User: The target is a DUF5655 domain-containing protein from Bacteroidota.

Target sequence: MDKRTDEIIIRFENSWNNTEAFYRNLLEKHTGFNFVAPILEFIQELKNSGESKNFRLGTSMHTLIISRSVEHGLREDQKEIRIEKVNNLPDGFEYEVIMRQGKNVFRVYRVHNLNDEKVLNLLATLKETLID

Starting minibinder: SAAAEGERLERSIFRFNSQFRRDSFPGVDLSDAEIALLRRWIAAFERIKGGLGPKQLSILEFFIEEVRALLAHAERHARAKQ

All structures and effects on binding here are computed predictions, not measurements.

Is the binder's E65→D variant an improvement over the starting design?

Reply: No, it's a predicted step backward. E65, in binder helix 4, hydrogen-bonds to target H30, while aspartate makes no lasting contact. It keeps the charge but is one carbon shorter, so it probably lacks the reach. Binder S58 picks up a bond to H30, but binder R21 and R22 lose theirs to the target backbone. The starting design remains the running best.

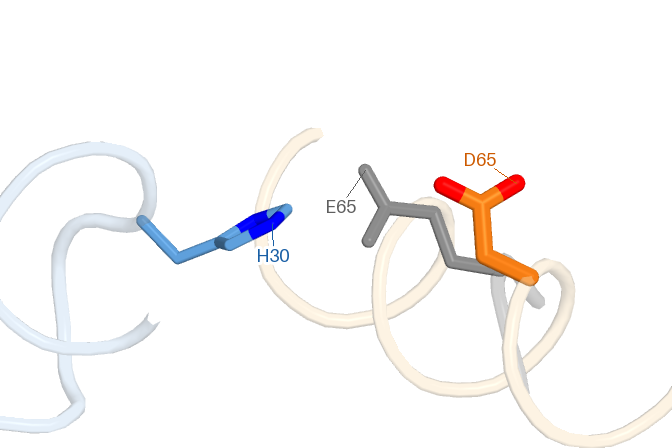
E65→D near target H30, with the old side chain gray, the new one orange and target residues blue. Throughout, dashed lines are the polar contacts of just the one model drawn; the text goes by what most predictions agree on, which may be fewer bonds.

User: Claim: the F62→K variant is a better binder than the running best. Agree or disagree?

Reply: Disagree; it's predicted to bind far worse. F62, in binder helix 4, nestles among target F22, L26, H30, F33 and M61. With lysine, the binder cannot be placed reliably, plausibly because a charge suits this largely nonpolar pocket poorly.

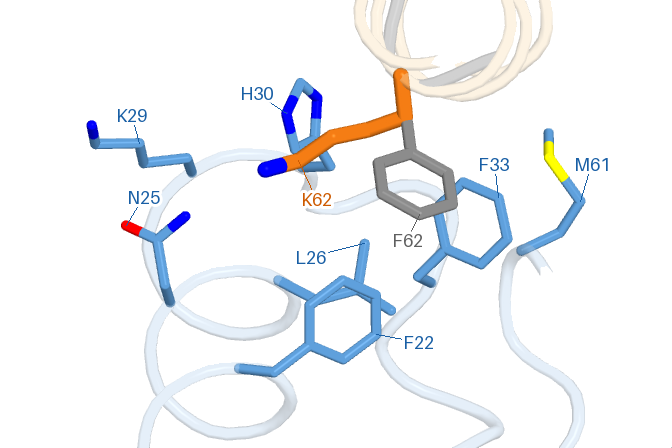
F62→K laid onto the earlier pose, among target F22, L26, H30, F33 and M61.

User: What's the binding outcome of E61→F?

Reply: A predicted reduction. Either side chain at this helix 4 position only grazes target H30, so the ring adds little packing. Binder S58 also loses its hydrogen bond to the backbone of target T31.

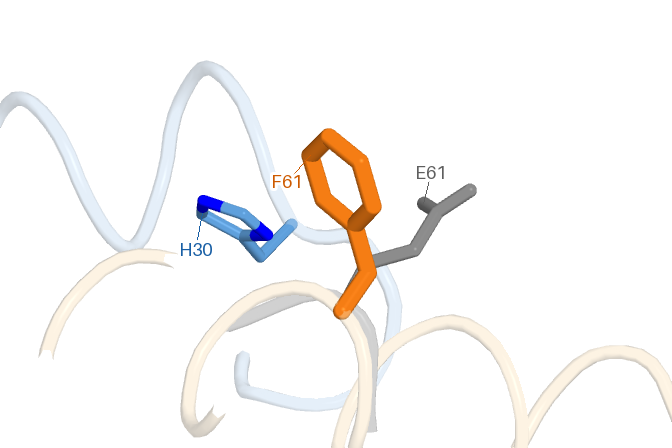
E61→F beside target H30.

User: If E61→I were adopted, would it be worth keeping for binding purposes?

Reply: No, modelled binding declines with it. Isoleucine also just brushes target H30, while hydrogen bonds from binder R22 to target T59 and binder S58 to target G32 disappear. A hydrophobic side chain seems to have little to grip here.

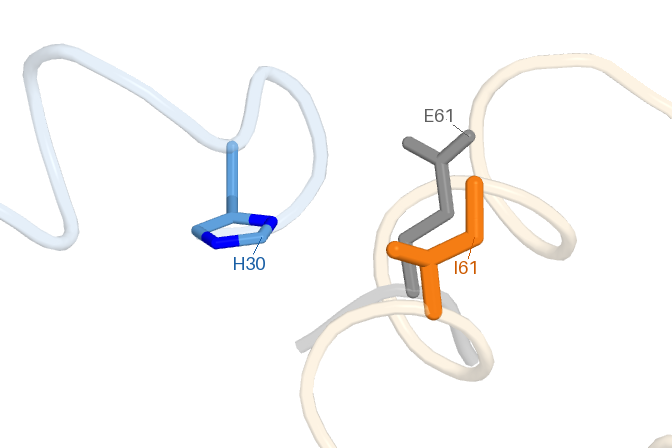
E61→I beside target H30.

User: Does F62→V reduce the binder's affinity for the target?

Reply: Yes, predicted affinity falls sharply, and no dependable bound arrangement emerges. Valine is nonpolar, but probably too short to fill the ring's place between target F22, L26, F33 and M61.

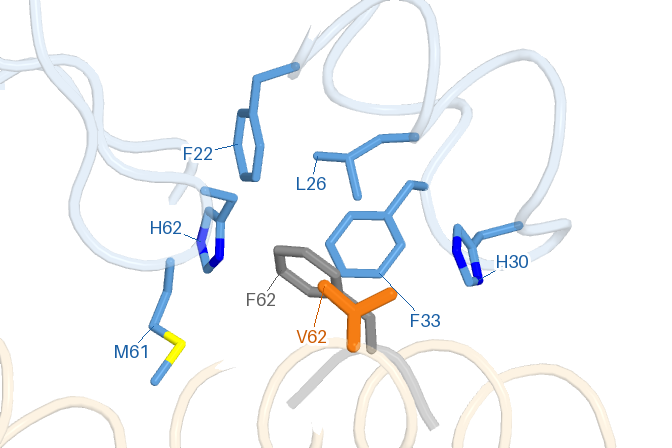
F62→V with target F22, L26, H30, F33, M61 and H62.

User: Is the F63→G variant an improvement over the running best?

Reply: No, it's predicted to be on par. F63, in binder helix 4, lies against target F33, M61 and H62, whereas glycine scarcely reaches M61. A new salt bridge from binder E65 to target K29 may compensate, or this ring may simply matter less than its neighbour. F63 stays.

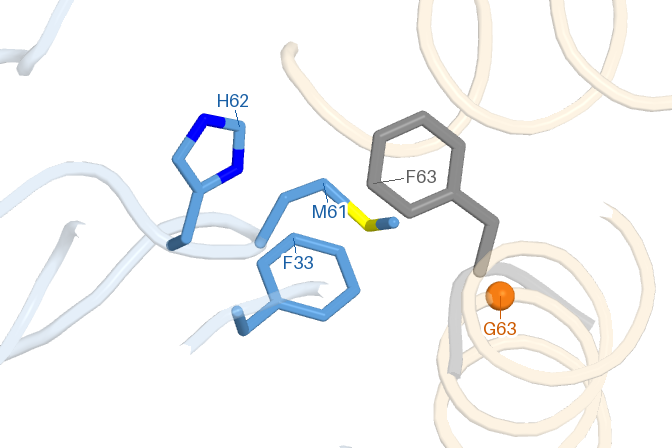
F63→G with target F33, M61 and H62.

User: Claim: the F62→L variant binds better than the running best. Agree or disagree?

Reply: Disagree; computed binding is far worse. The binder's placement becomes uncertain, so leucine's contacts cannot be read. That even a sizeable aliphatic residue falls short suggests the target pocket prefers a broad, flat ring.

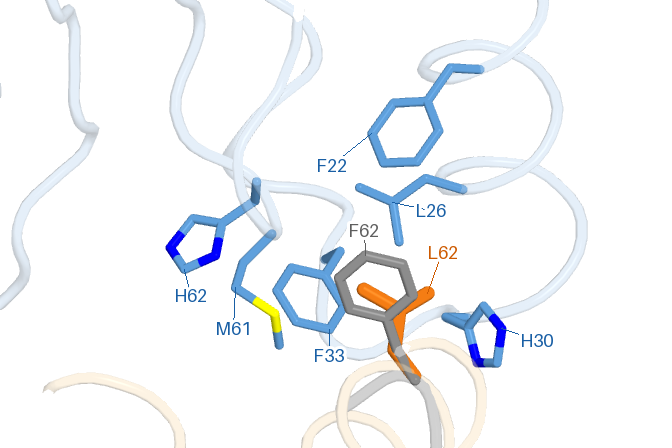
F62→L laid onto the earlier pose, among target F22, L26, H30, F33 and M61.

User: What's the binding outcome of E66→M?

Reply: A reduction in predicted binding. E66, in binder helix 4, rests against target M61, and methionine reaches target F22 as well. However, binder R21 loses its salt bridge to target E80, and binder R22 its backbone bond to target T59. These losses may outweigh the added packing.

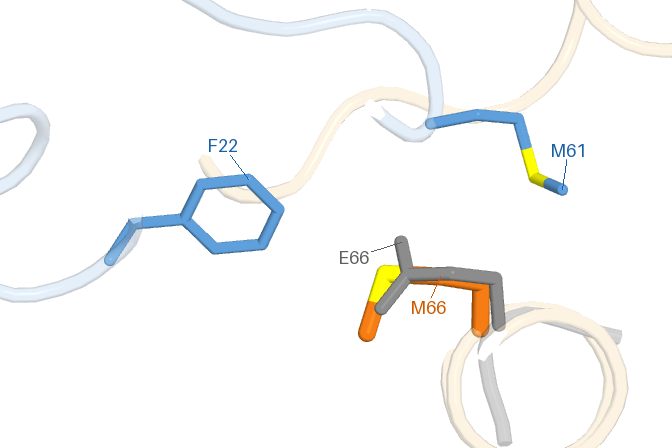
E66→M with target F22 and M61.

User: Would E46→D be worth keeping for binding purposes?

Reply: Yes, predicted binding improves with it. Neither residue at this helix 3 position holds a contact with the target. Elsewhere, binder S24 replaces binder R21 against target G73, and R21 loses both its salt bridge to target E80 and its closeness to the like-charged target R82. Reduced repulsion might help, but the contacts give no clear explanation. This design becomes the running best.

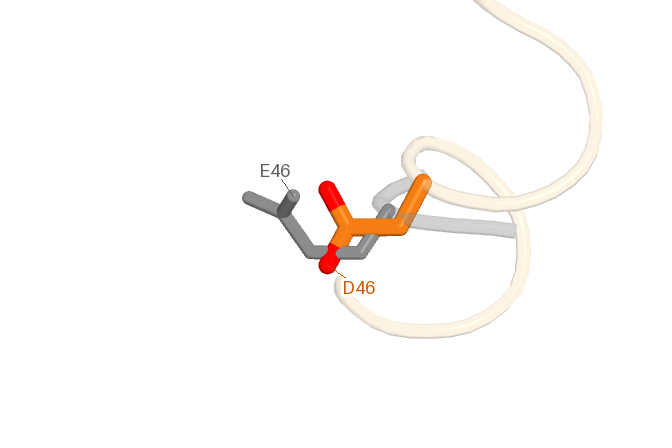
E46→D, with no target residue close enough to draw.

User: Does D23→Y reduce the binder's affinity?

Reply: Yes, modelled affinity decreases. D23, in binder helix 2, forms a salt bridge with target R56 and leans on target H72. Tyrosine keeps neither contact, and the binder shifts: its N17 gains bonds to target S60, but its S18 loses backbone bonds to target S60 and R82. The charge pair probably helps position this segment.

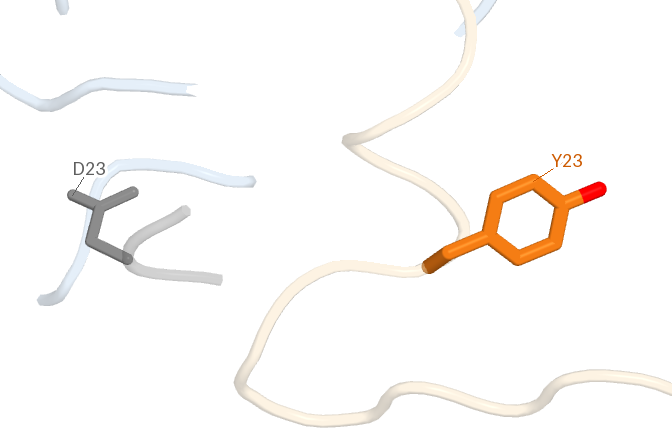
D23→Y, with the old binder laid onto the new pose and no target residue close enough to draw.

User: Is the K55→G variant an improvement over the running best?

Reply: No, it's a large predicted step backward. K55, in binder helix 4, only skims target G32. Glycine loses that touch, and binder S18 loses its backbone bond to target S60. These changes hardly explain so large a drop; glycine's flexibility may destabilize the helix.

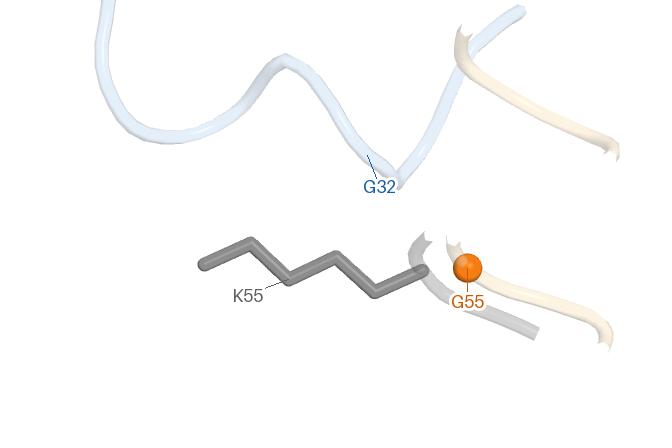
K55→G near target G32.

User: Claim: the S58→A variant is a better binder than the running best. Agree or disagree?

Reply: Disagree; it's expected to bind far worse. S58, in binder helix 4, hydrogen-bonds to the backbone of target T31 and G32. Alanine has no hydroxyl and only brushes that loop. Binder I59 and F63 also lose packing against target G32 and F33, respectively. Despite new contacts at binder R21 and R22, the helix seems to lose an important anchor.

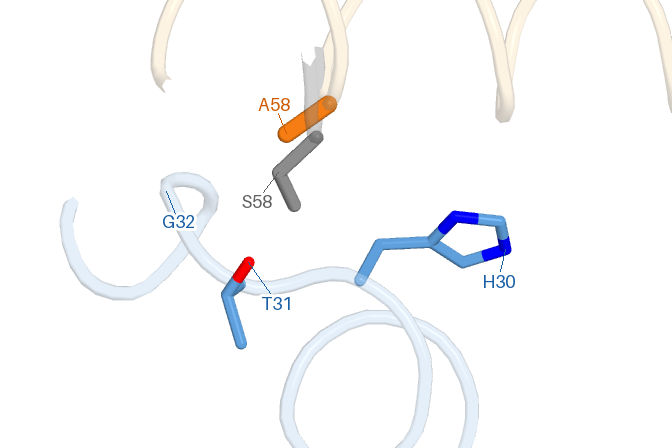
S58→A with target H30, T31 and G32.

User: What's the binding outcome of R21→P?

Reply: A predicted improvement. R21, in the binder loop before helix 2, touches target I65 but sits near the similarly positive target R56. Proline removes that charge and fits against target I65, G73 and L74. Binder D23 gains a hydrogen bond to the backbone of target G73, and binder S24 moves its packing to target L74. Less repulsion, closer packing and a stiffer loop may all contribute. R21→P joins E46→D in the running best.

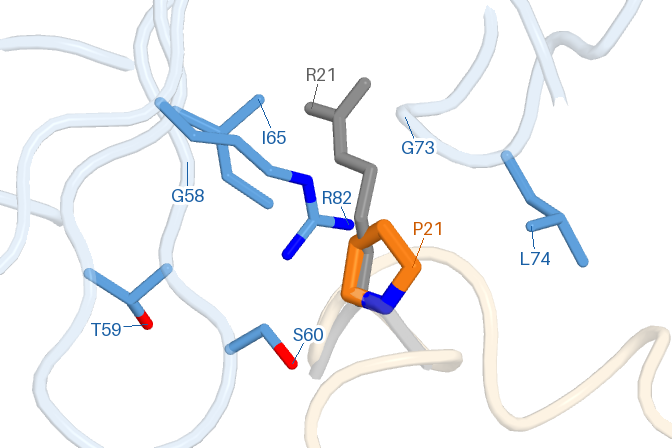
R21→P with target residues including S60, I65, G73, L74 and R82.

User: If F62→L were adopted in this running best, would it be worth keeping?

Reply: No, computed binding declines steeply. Leucine here contacts target F22, L26, F33 and M61, but misses target H30, which phenylalanine reaches. Binder S18 and F20 also lose their backbone bonds to target S60. Partly filling the pocket is apparently not enough.

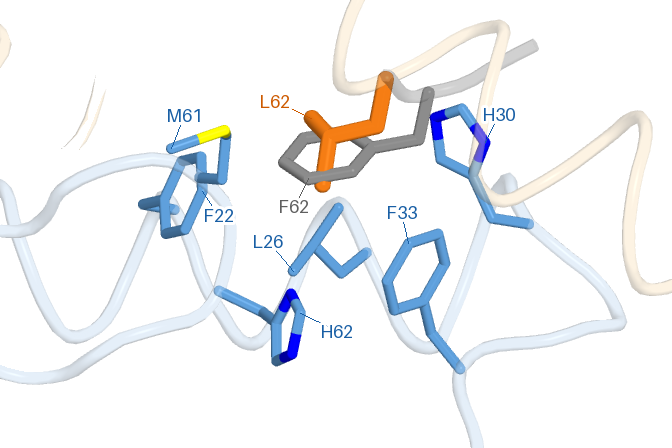
F62→L with target F22, L26, H30, F33, M61 and H62.

User: Does F62→R reduce the binder's affinity?

Reply: Yes, predicted affinity drops greatly, and the binder has no trustworthy placement. Arginine is large and has a flat end, but that end is charged and probably cannot replace the ring's nonpolar packing.

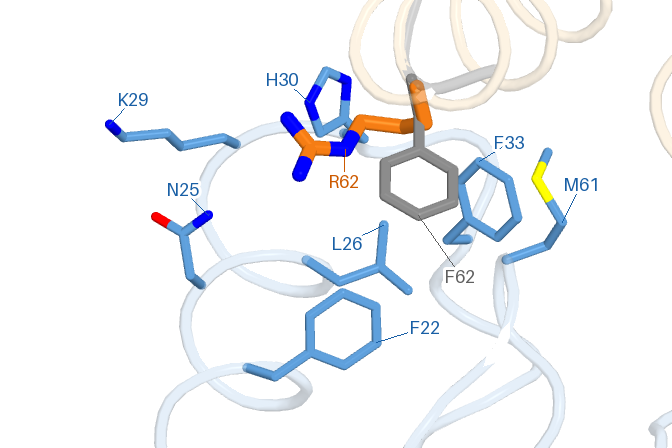
F62→R laid onto the earlier pose, among target F22, L26, H30, F33 and M61.

User: Is the S24→A variant an improvement over the running best?

Reply: Yes, a predicted improvement. Both residues, in binder helix 2, sit against target L74, so the contacts alone don't explain it. Alanine may suit that nonpolar neighbour better, and it generally favors helices more than serine does. S24→A is carried into the running best.

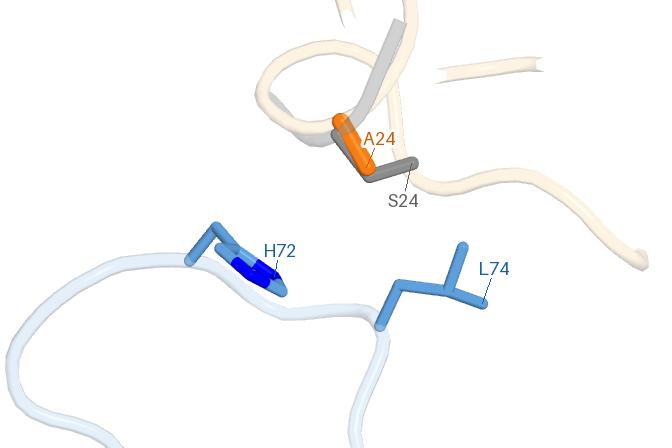
S24→A with target H72 and L74.

User: Claim: the A44→E variant binds better than the running best. Agree or disagree?

Reply: Disagree; modelled binding is far worse. A44, in binder helix 3, has no stable target contact, yet glutamate leaves the bound arrangement uncertain. A larger, charged side chain may disrupt the binder's own fold.

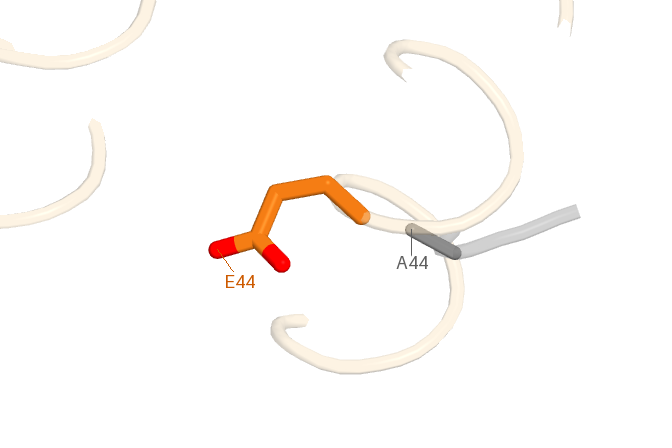
A44→E, with no target residue close enough to draw.

User: What's the binding outcome of L37→R?

Reply: No meaningful shift is predicted. Neither side chain at this helix 3 position engages the target, and the site seems to tolerate a charge. L37 stays.

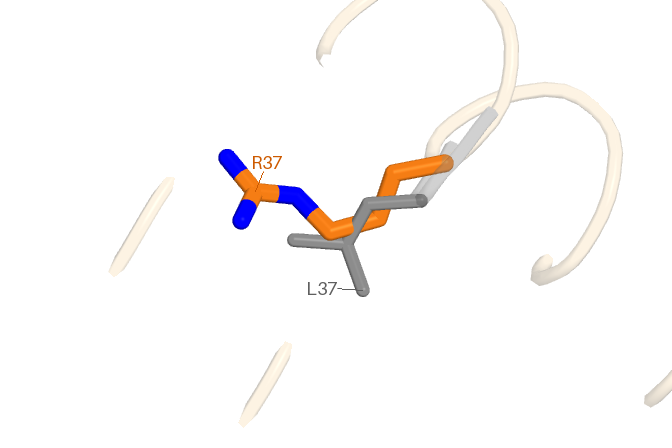
L37→R, with no target residue close enough to draw.

User: If E61→D were adopted, would it be worth keeping?

Reply: Not especially; predicted binding barely changes. Aspartate settles against target H30, which glutamate only grazes. Since phenylalanine and isoleucine both fare worse than glutamate, this binder position may prefer an acidic or polar residue. E61 stays.

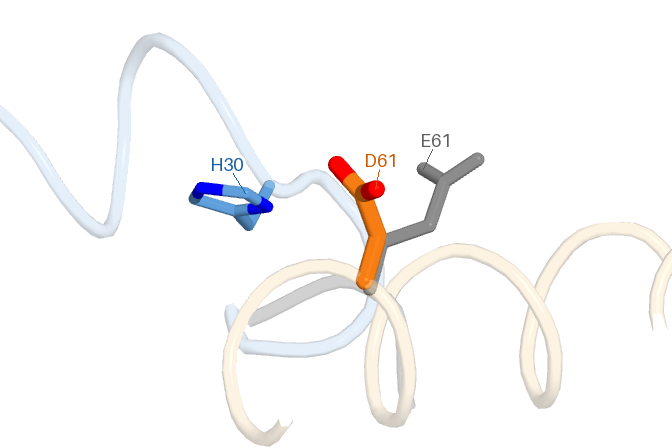
E61→D beside target H30.

User: Which design is best overall?

Reply: The one carrying R21→P + S24→A + E46→D. It is predicted to bind far better than the start, and its interface is modelled with confidence.

Final sequence: SAAAEGERLERSIFRFNSQFPRDAFPGVDLSDAEIALLRRWIAAFDRIKGGLGPKQLSILEFFIEEVRALLAHAERHARAKQ

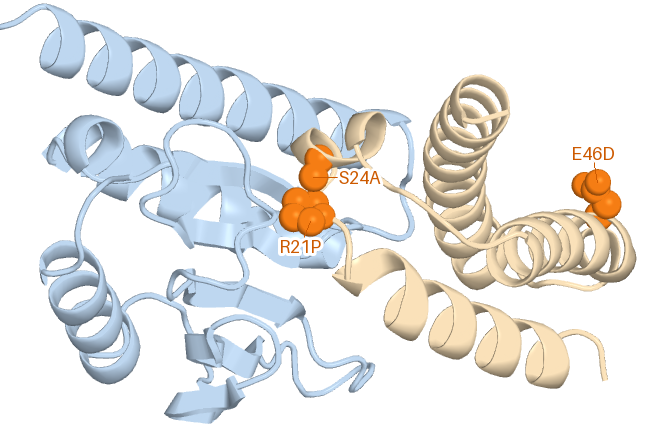
The final complex, with the target pale blue, the binder pale orange and the side chains of R21→P + S24→A + E46→D as orange spheres.

User: What does this target want from a binder?

Reply: The predictions favor two gripping regions. In binder helix 4, they favor phenylalanine at 62 for the pocket of target F22, L26, H30, F33 and M61, serine's hydroxyl at 58 for the backbone of target T31 and G32, and glutamate's reach at 65 for target H30. Binder F63 appears less essential.

In the other region, the backbone of binder N17, S18, F20 and R22 bonds to the target strand at T59 and S60, with binder F14 packing nearby. Here the predictions favor proline at 21 against target I65, G73 and L74, aspartate at 23 for target R56, and small, nonpolar alanine at 24 beside target L74. Away from the interface, they prefer aspartate at binder position 46, for unclear reasons.

In the binder, they argue against aliphatic or charged residues at 62, removing the polar anchors at 23 and 58, hydrophobic replacements at 61 or 66, and glycine at 55 or glutamate at 44, which may unsettle the helices that support the interface.